# Minibinder variants against an Alteromonas Hpt domain

The target was an Hpt domain-containing protein from Alteromonas.

Target sequence: MERAMRTENEFRNLSNHQPIWDKQEALRRLGNNASLLHTIAGMFIAQMEDKLAELNSALEKGDHEATRFVSHSIKGNAGDVGAVAVHKMAAELEKLAKAQNLDDINAVMPLFTATVSATLAAMGEE

Starting minibinder: SLRRRKRELKVDLAEVAALYERVKADGESPWLAEQLKLAYPEFYRELMAVIAVVGPGDDDDED

Predicted starting complex, target first:
């Protein structure tokens, strides 16, 4: 209980205090080409929807290795595209999955999912 | 052929190729490098064809 509350508080702080999307850094990595950013963001959006479904399936099965693998993938993709909040949350999900602590992951999935949805919405407006 | 196609495709493909090389060399954004290949396969196929067949610096009438 105390550990799950700490994880929930950490995710709440991330959702409240981290930039949802560092668009300027994403642009810089793509040579300030807005058309490229639009294309890459669209690819991230489509892939992230699939990865959320994979993550939820792994959690439902109690499959900690699949949960770790998908969390690692989300961390990498989000980091590359400047989705800072999702990147940091996914890094924590990966850490919890390595520790086989799926209960703490399940406790924060509503906050994680909401953060992903907000990120994808911000990217889709571009 | 490839030299002419490269000039006809102009700055956009050259820009993507340069970005791909920079992102790849950086090594910190492997997903991004892969997406550039998937989104713009023409630059990558041309890059690999030039490296494999023609070689760098084949911009004159040399065959």
């Amino acid at each position: 209980m105390e550990r799950a509350m700490r994880t929930e508080n950490e995710f709440r702080n991330l959702s409240n205090h981290q930039p949802i999307w560092d668009k300027q850094e994403a642009l810089r990595r793509l040579g300030n080409n807005a058309s490229l950013l639009h294309t890459i963001a669209g690819m991230f959006i489509a892939q992230m929807e699939d990865k959320l479904a994979e993550l939820n399936s792994a959690l439902e099965k109690g499959d900690h290795e699949a949960t770790r693998f998908v969390s690692h993938s989300i961390k990498g993709n989000a980091g590359d595209v400047g989705a800072v909040a999702v990147h940091k949350m996914a890094a924590e999900l990966e850490k919890l999955a390595k520790a086989q602590n799926l209960d703490d992951i399940n406790a924060v999935m509503p906050l994680f999912t909401a953060t992903v949805s907000a990120t994808l919405a911000a990217m889709g407006e571009e | 052929s490839l030299r002419r196609r490269k000039r006809e495709l102009k700055v956009d493909l050259a820009e993507v190729a340069a970005l791909y090389e920079r992102v790849k060399a950086d090594g910190e954004s492997p997903w991004l490098a892969e997406q550039l290949k998937l989104a713009y396969p023409e630059f990558y196929r041309e890059l690999m064809a030039v490296i494999a067949v023609v070689g760098p610096g084949d911009d004159d009438d040399e065959d």

All structures and effects on binding described here were computed, and none was measured.

## 1. S29A, W31Q and L38Y

In the starting design, binder Trp31 packed against target Ile40, Phe44, Gln47, Asn77 and Asp80, hydrogen-bonding to Gln47 and, through a backbone interaction, to Asp80. Binder Ser29 only grazed target Asp80, and Leu38 grazed target Met43. Together, the three replacements were a large predicted loss for binding.

No reliable pose emerged. Removing the broad indole ring was the likeliest cause, though no replacement was tested alone. The starting design remained the incumbent, the best design so far.

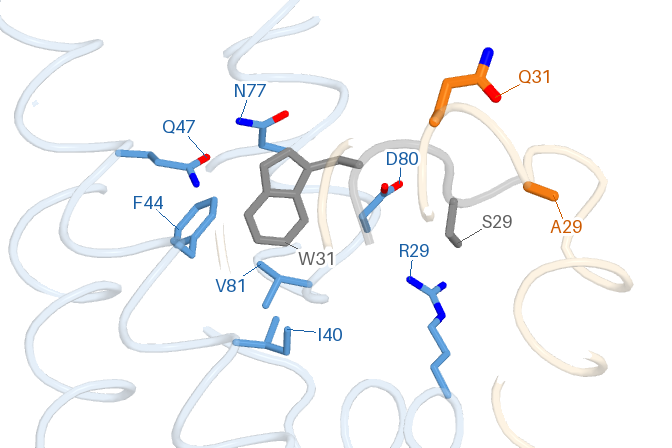
W31Q and S29A, with old side chains in gray, new ones in orange and target residues, including Ile40, Phe44, Gln47 and Asp80, in blue. Dashes in these pictures mark polar contacts in a single prediction; the text counts only contacts that most of the models share.

## 2. E15L

Glu15, in the binder's first helix, hydrogen-bonded to Asn33 in a target loop. Applied to the incumbent, E15L was predicted to disfavor binding.

Leucine only brushed target Leu30, Gly31, Asn33 and Leu36, and the pose shifted. Binder Arg22 gained a salt bridge to target Asp80, but the backbone hydrogen bonds linking binder Trp31 and Leu32 to Asp80 disappeared. The polar link to Asn33, which leucine's side chain could not supply, probably helped position the binder.

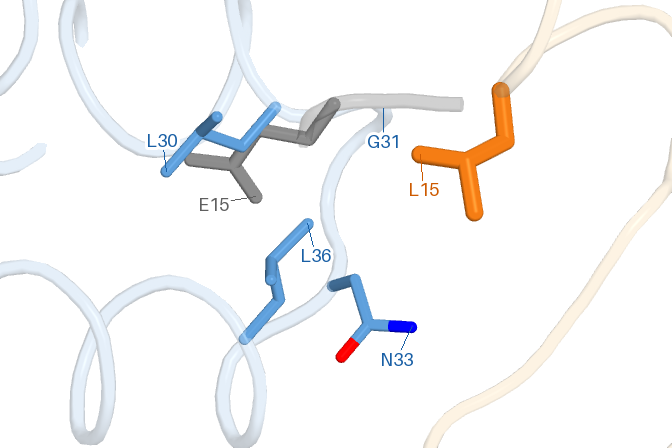
E15L beside target Leu30, Gly31, Asn33 and Leu36.

## 3. L32V

Leu32, in the binder's second helix, lay against target Leu30, Ile40 and Asp80 and formed a backbone hydrogen bond with Asp80. The L32V variant was predicted to bind the target worse.

Its placement on the target was uncertain. Valine, although hydrophobic, is shorter and branches next to the backbone, so it may have failed to span the gap between target Leu30 and Ile40.

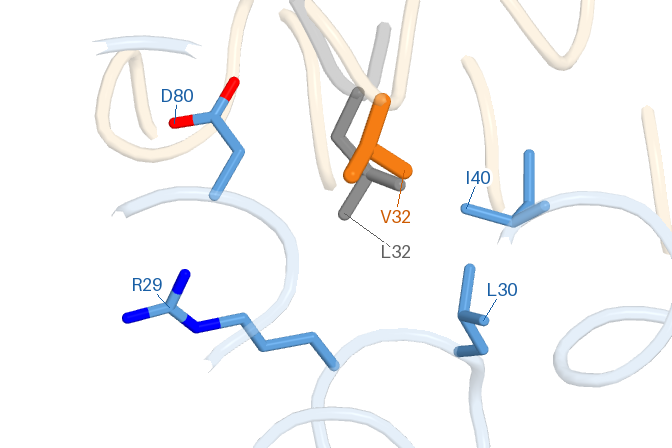
L32V with target Arg29, Leu30, Ile40 and Asp80.

## 4. L32N

This variant put asparagine in place of the same binder leucine, which touched target Leu30, Ile40 and Asp80. L32N was a large loss for predicted binding.

Again there was no dependable pose. Asparagine roughly resembles leucine in shape, but burying its amide against hydrocarbon side chains would cost hydrogen bonds to water, which could explain why it fared worse than valine.

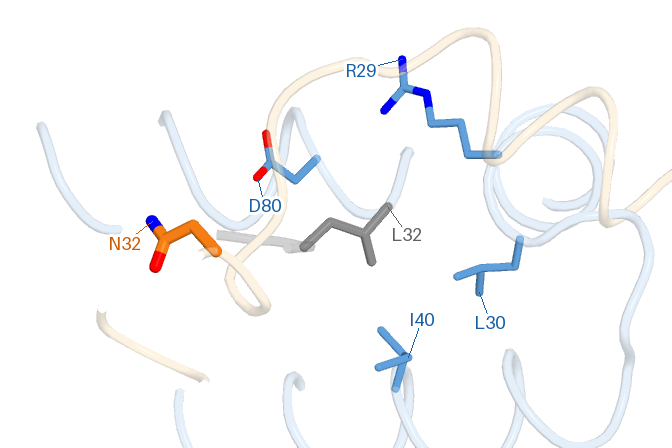
L32N among target Arg29, Leu30, Ile40 and Asp80.

## 5. R22Y

Arg22, in the binder's first helix, had no consistent contact with the target. In the incumbent, R22Y was predicted to disfavor binding strongly.

The complex could not be modelled with confidence, and the contacts offered no explanation. A rigid ring may have crowded the nearby target surface or disturbed the binder's own fold.

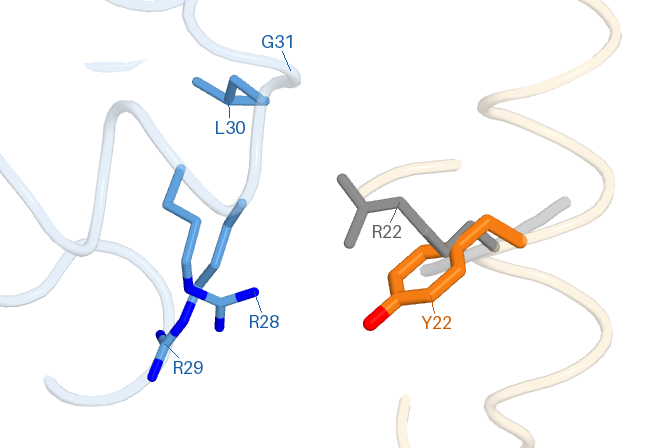
R22Y near target Arg28, Arg29, Leu30 and Gly31.

## 6. L32F

Here phenylalanine replaced binder Leu32 at its site against target Leu30, Ile40 and Asp80. The variant was predicted to bind much worse.

No convincing pose was found. Since both a smaller and a larger hydrophobic residue had fared badly, the site appeared to select for shape as well as hydrophobicity.

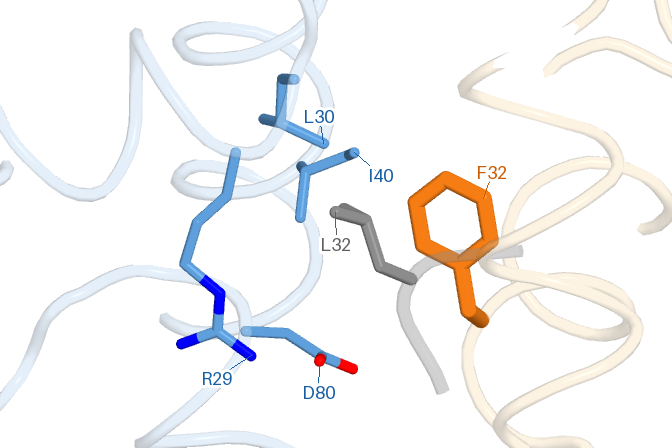
L32F next to target Arg29, Leu30, Ile40 and Asp80.

## 7. A39T

Ala39, in the binder's second helix, rested against target Met43. A39T came out as a large predicted loss for binding.

The variant had no well-defined position on the target. Threonine adds bulk and a hydroxyl and suits helices less than alanine does, and any of these could have mattered so close to the methionine.

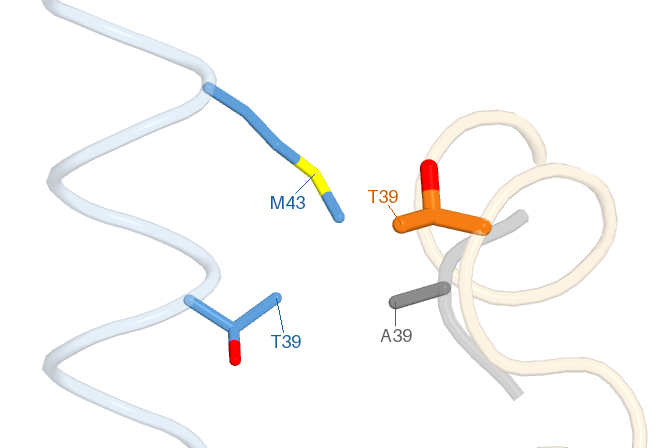
A39T facing target Thr39 and Met43.

## 8. Q35M, K37A and P56D

Binder Gln35 packed against target Met43 and hydrogen-bonded to target Gln47. Lys37, in the same helix, and Pro56, in a loop, made no lasting target contact. Applied together, the replacements were predicted to favor binding, and this variant became the incumbent.

Met35 packed against both Met43 and Gln47, while Ala37 and Asp56 stayed off the target. Binder Asp12 gained a hydrogen bond to target Asn33, and binder Val16 and Phe43 met target Leu36, although binder Ala39 and Tyr40 lost packing contacts. A flexible nonpolar side chain plausibly suited target Met43, but the improvement could not be assigned to any one replacement.

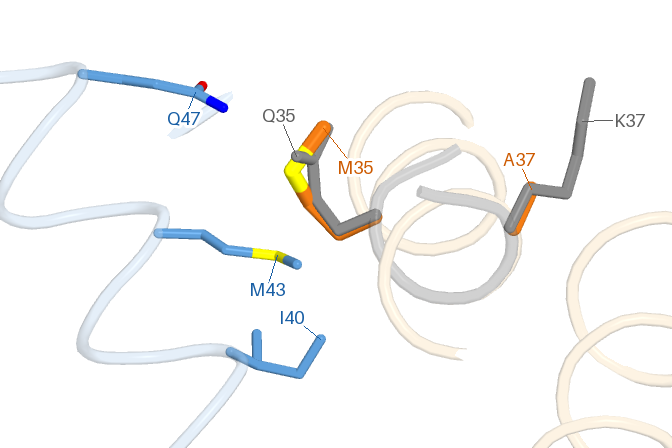
Q35M and K37A, shown with target Ile40, Met43 and Gln47.

## 9. L19F

Leu19, in the binder's first helix, packed against target Leu30. The L19F variant was predicted to bind far worse than the incumbent.

The ring lay against target Arg29 instead, and the binder moved. Its Asp12 and Glu15 both lost their hydrogen bonds to target Asn33, and its Val16 traded target Leu36 for Leu30. Phenylalanine apparently could not fit leucine's place without displacing the helix.

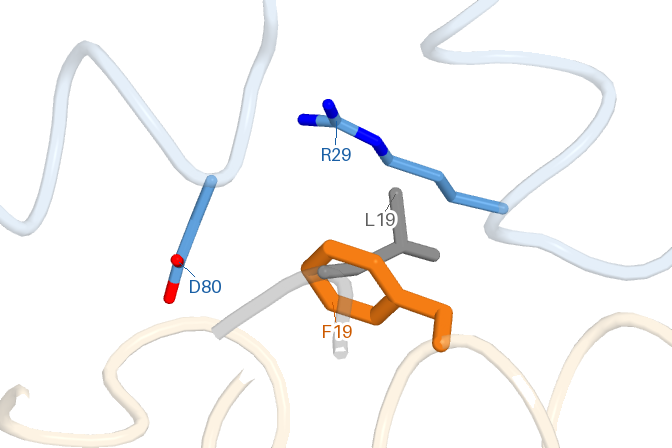
L19F with target Arg29 and Asp80.

## 10. D12T

Asp12, in the binder's first helix, hydrogen-bonded to target Asn33. D12T was a predicted gain for binding and was carried forward.

Threonine kept the hydrogen bond, so the contacts alone did not explain the gain. A small neutral partner for the asparagine may have been cheaper to strip of water than a carboxylate.

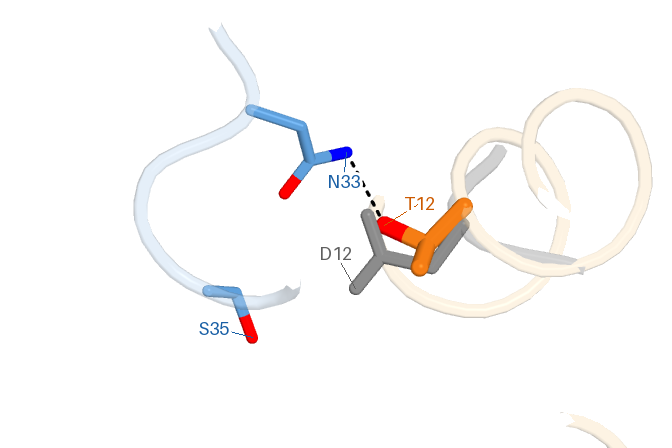
D12T beside target Asn33 and Ser35.

## 11. R5Q, P30N and L36V

Binder Leu36, in the second helix, packed against the target's own Leu36. Binder Arg5 lightly touched target Ser35, and Pro30 lightly touched target Asp80. Added to the incumbent, this set was predicted to disfavor binding.

Val36 only skimmed target Leu30, Leu36 and Ile40, Gln5 made no stable contact, and Asn30 remained at the fringe of Asp80. The pose shifted, giving binder Ser29 a hydrogen bond to target Asp80 but breaking those from binder Thr12 and Glu15 to target Asn33. Shortening the leucine may have loosened the hydrophobic contact, though the other replacements could have contributed.

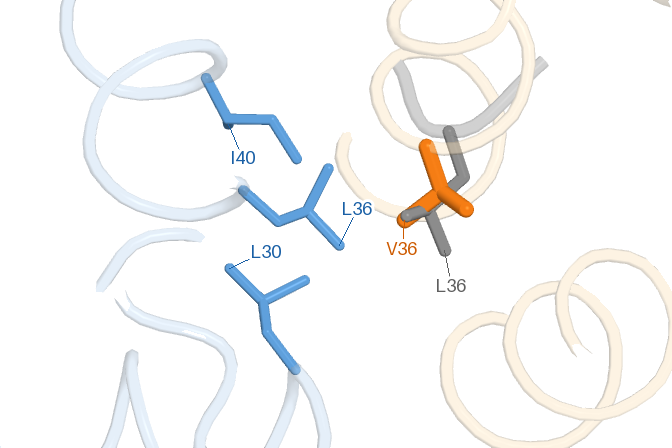
L36V with target Leu30, Leu36 and Ile40.

## 12. L38Q

Leu38, in the binder's second helix, made only glancing contact with target Met43. The L38Q variant was predicted to bind much worse.

Glutamine touched Met43 just as lightly, while the distant hydrogen bond between binder Thr12 and target Asn33 was lost. The local contacts did not account for so large an effect.

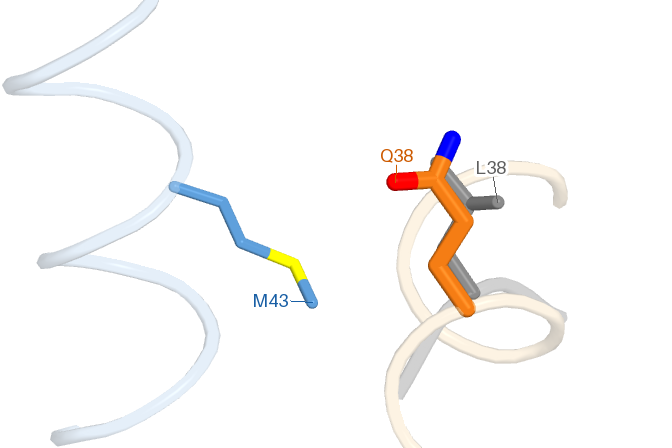
L38Q near target Met43.

## 13. L32R

In the incumbent, binder Leu32 packed against target Leu30 and Asp80 and retained its backbone hydrogen bond with Asp80. L32R was a large predicted loss for binding.

No trustworthy pose resulted. Arginine could in principle pair with Asp80, but a long, charged side chain probably fitted poorly into the hydrophobic space by target Leu30 and Ile40.

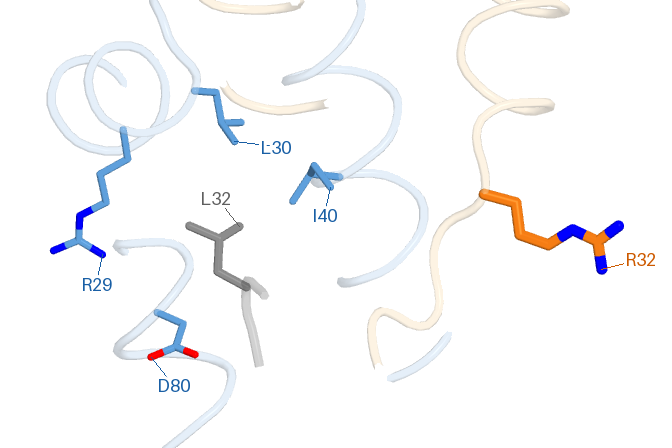
L32R among target Arg29, Leu30, Ile40 and Asp80.

## 14. L36K

Lysine replaced the binder's Leu36, which sat against the target's Leu36. Applied to the incumbent, L36K was predicted to disfavor binding heavily.

The binder could not be placed with any certainty. The replacement likely pushed a charge toward target Leu30, Leu36 and Ile40, whose side chains could not compensate for it.

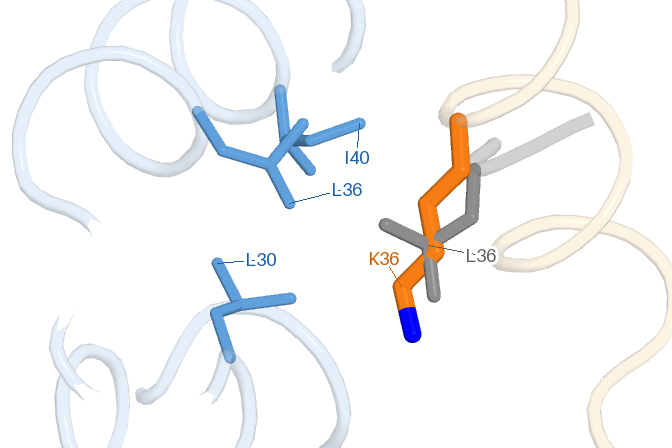
L36K facing target Leu30, Leu36 and Ile40.

## 15. L19I

Binder Leu19, in contact with target Leu30, was exchanged for its isomer. The L19I variant was predicted to bind far worse.

Isoleucine packed against target Leu30, Gly31 and Leu36, and binder Leu32, Ala39 and Tyr40 also gained contacts. However, binder Thr12 lost its hydrogen bond to target Asn33, and binder Phe43 left target Leu36 and Thr39. As with phenylalanine, a different shape here seemed to unseat other parts of the interface, which the added packing did not offset.

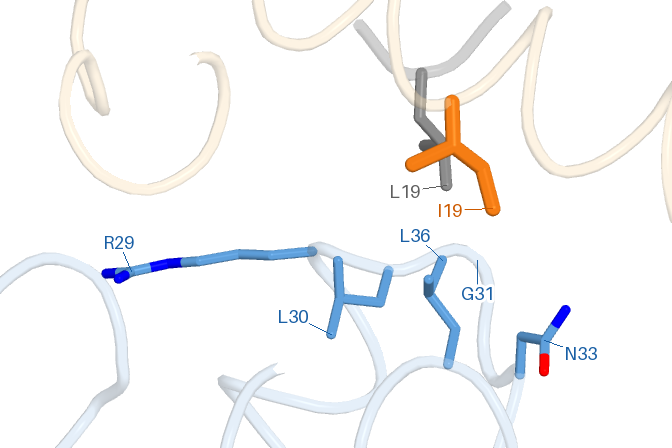
L19I with target Arg29, Leu30, Gly31, Asn33 and Leu36.

## 16. F43Y

Phe43, in the binder's second helix, packed against target Leu36 and Thr39. F43Y amounted to a large loss for predicted binding.

Tyrosine made no persistent target contact, and the hydrogen bond from binder Thr12 to target Asn33 disappeared. The added hydroxyl may have lacked room or a polar partner where the plain ring had sat.

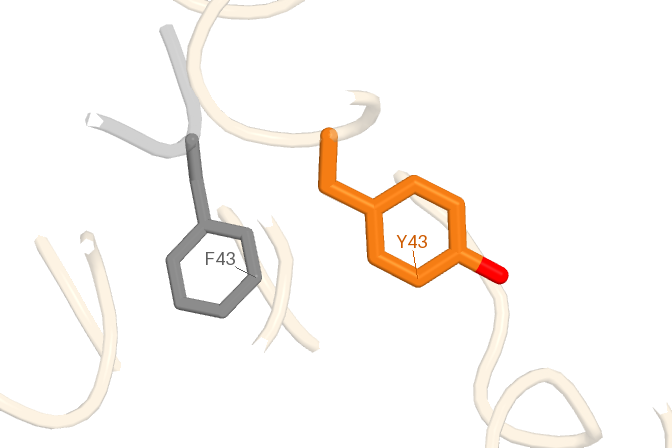
F43Y, with no target residue close enough to be drawn.

## 17. T12I

Binder Thr12 hydrogen-bonded to target Asn33. In the incumbent, T12I was predicted to disfavor binding.

Isoleucine merely brushed target Asn33 and Ser35. It branches like threonine but lacks the hydroxyl, which suggested that this position needed a hydrogen-bonding group, as both aspartate and threonine had provided.

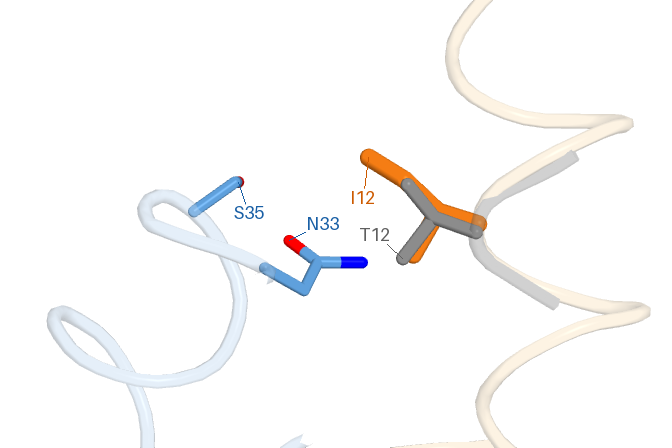
T12I beside target Asn33 and Ser35.

## 18. V16T

Val16, in the binder's first helix, packed against target Leu36. The V16T variant was predicted to bind better and became the incumbent.

Threonine touched Leu36 only lightly. Elsewhere, binder Thr12 packed against target Asn33, Leu32 regained target Ile40, and Ser29 hydrogen-bonded to target Asp80, while binder Trp31 lost its backbone hydrogen bond with Asp80. The benefit may have come from a subtle reseating of the binder, since the threonine's own contacts did not explain it.

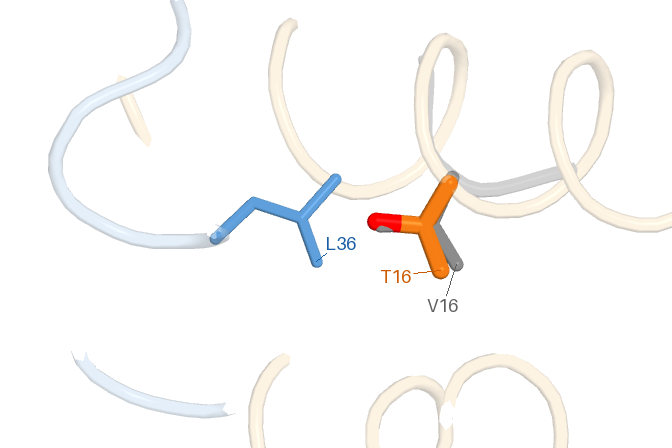
V16T next to target Leu36.

## The resulting design

The best design overall carried D12T, V16T, Q35M, K37A and P56D. It was predicted to bind far better than the starting design, and its interface was modelled with confidence.

Final sequence: SLRRRKRELKVTLAETAALYERVKADGESPWLAEMLALAYPEFYRELMAVIAVVGDGDDDDED

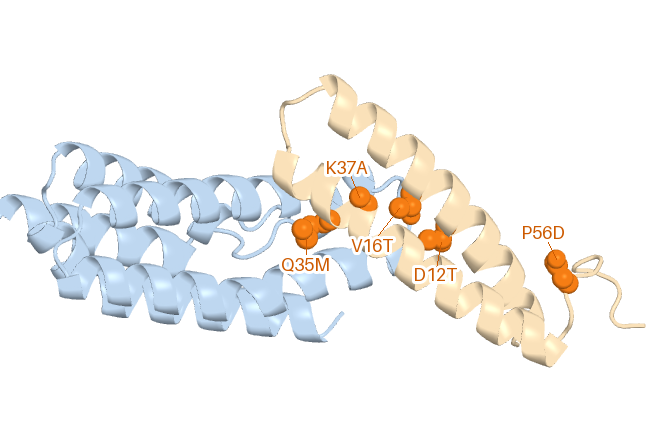
The final complex, with the target in pale blue, the binder in pale orange and side chains differing from the start as orange spheres.

## What the predictions favored for this target

The predictions favored closely fitted hydrophobic side chains over the target's helical surface. Binder Trp31 covered target Ile40, Phe44, Asn77, Asp80 and Val81 and hydrogen-bonded to Gln47, although it was never replaced alone. Leucines at binder positions 19, 32 and 36 met target Leu30, Ile40 and Leu36, and every variant that altered one was predicted to bind worse. Binder Met35, introduced as part of a set, lay against target Met43, and binder Phe43 lay against target Ser35, Leu36 and Thr39.

Around that core, the predictions favored polar partners: binder Thr12 and Glu15 for target Asn33, with threonine also preferred to valine at neighboring position 16. In the final model, binder Arg5 hydrogen-bonded to target Ser35, and target Asp80 was held by binder Ser29 and a backbone hydrogen bond with Leu32.

The changes to avoid, on these predictions, were charged or polar residues at binder position 32, lysine at 36, reshaping the leucines at 19 and 32, hydrophobic residues at 12 or 15, and the hydroxyl-bearing A39T and F43Y. R22Y and L38Q also carried large predicted costs, so having little contact with the target did not make a position safe to change.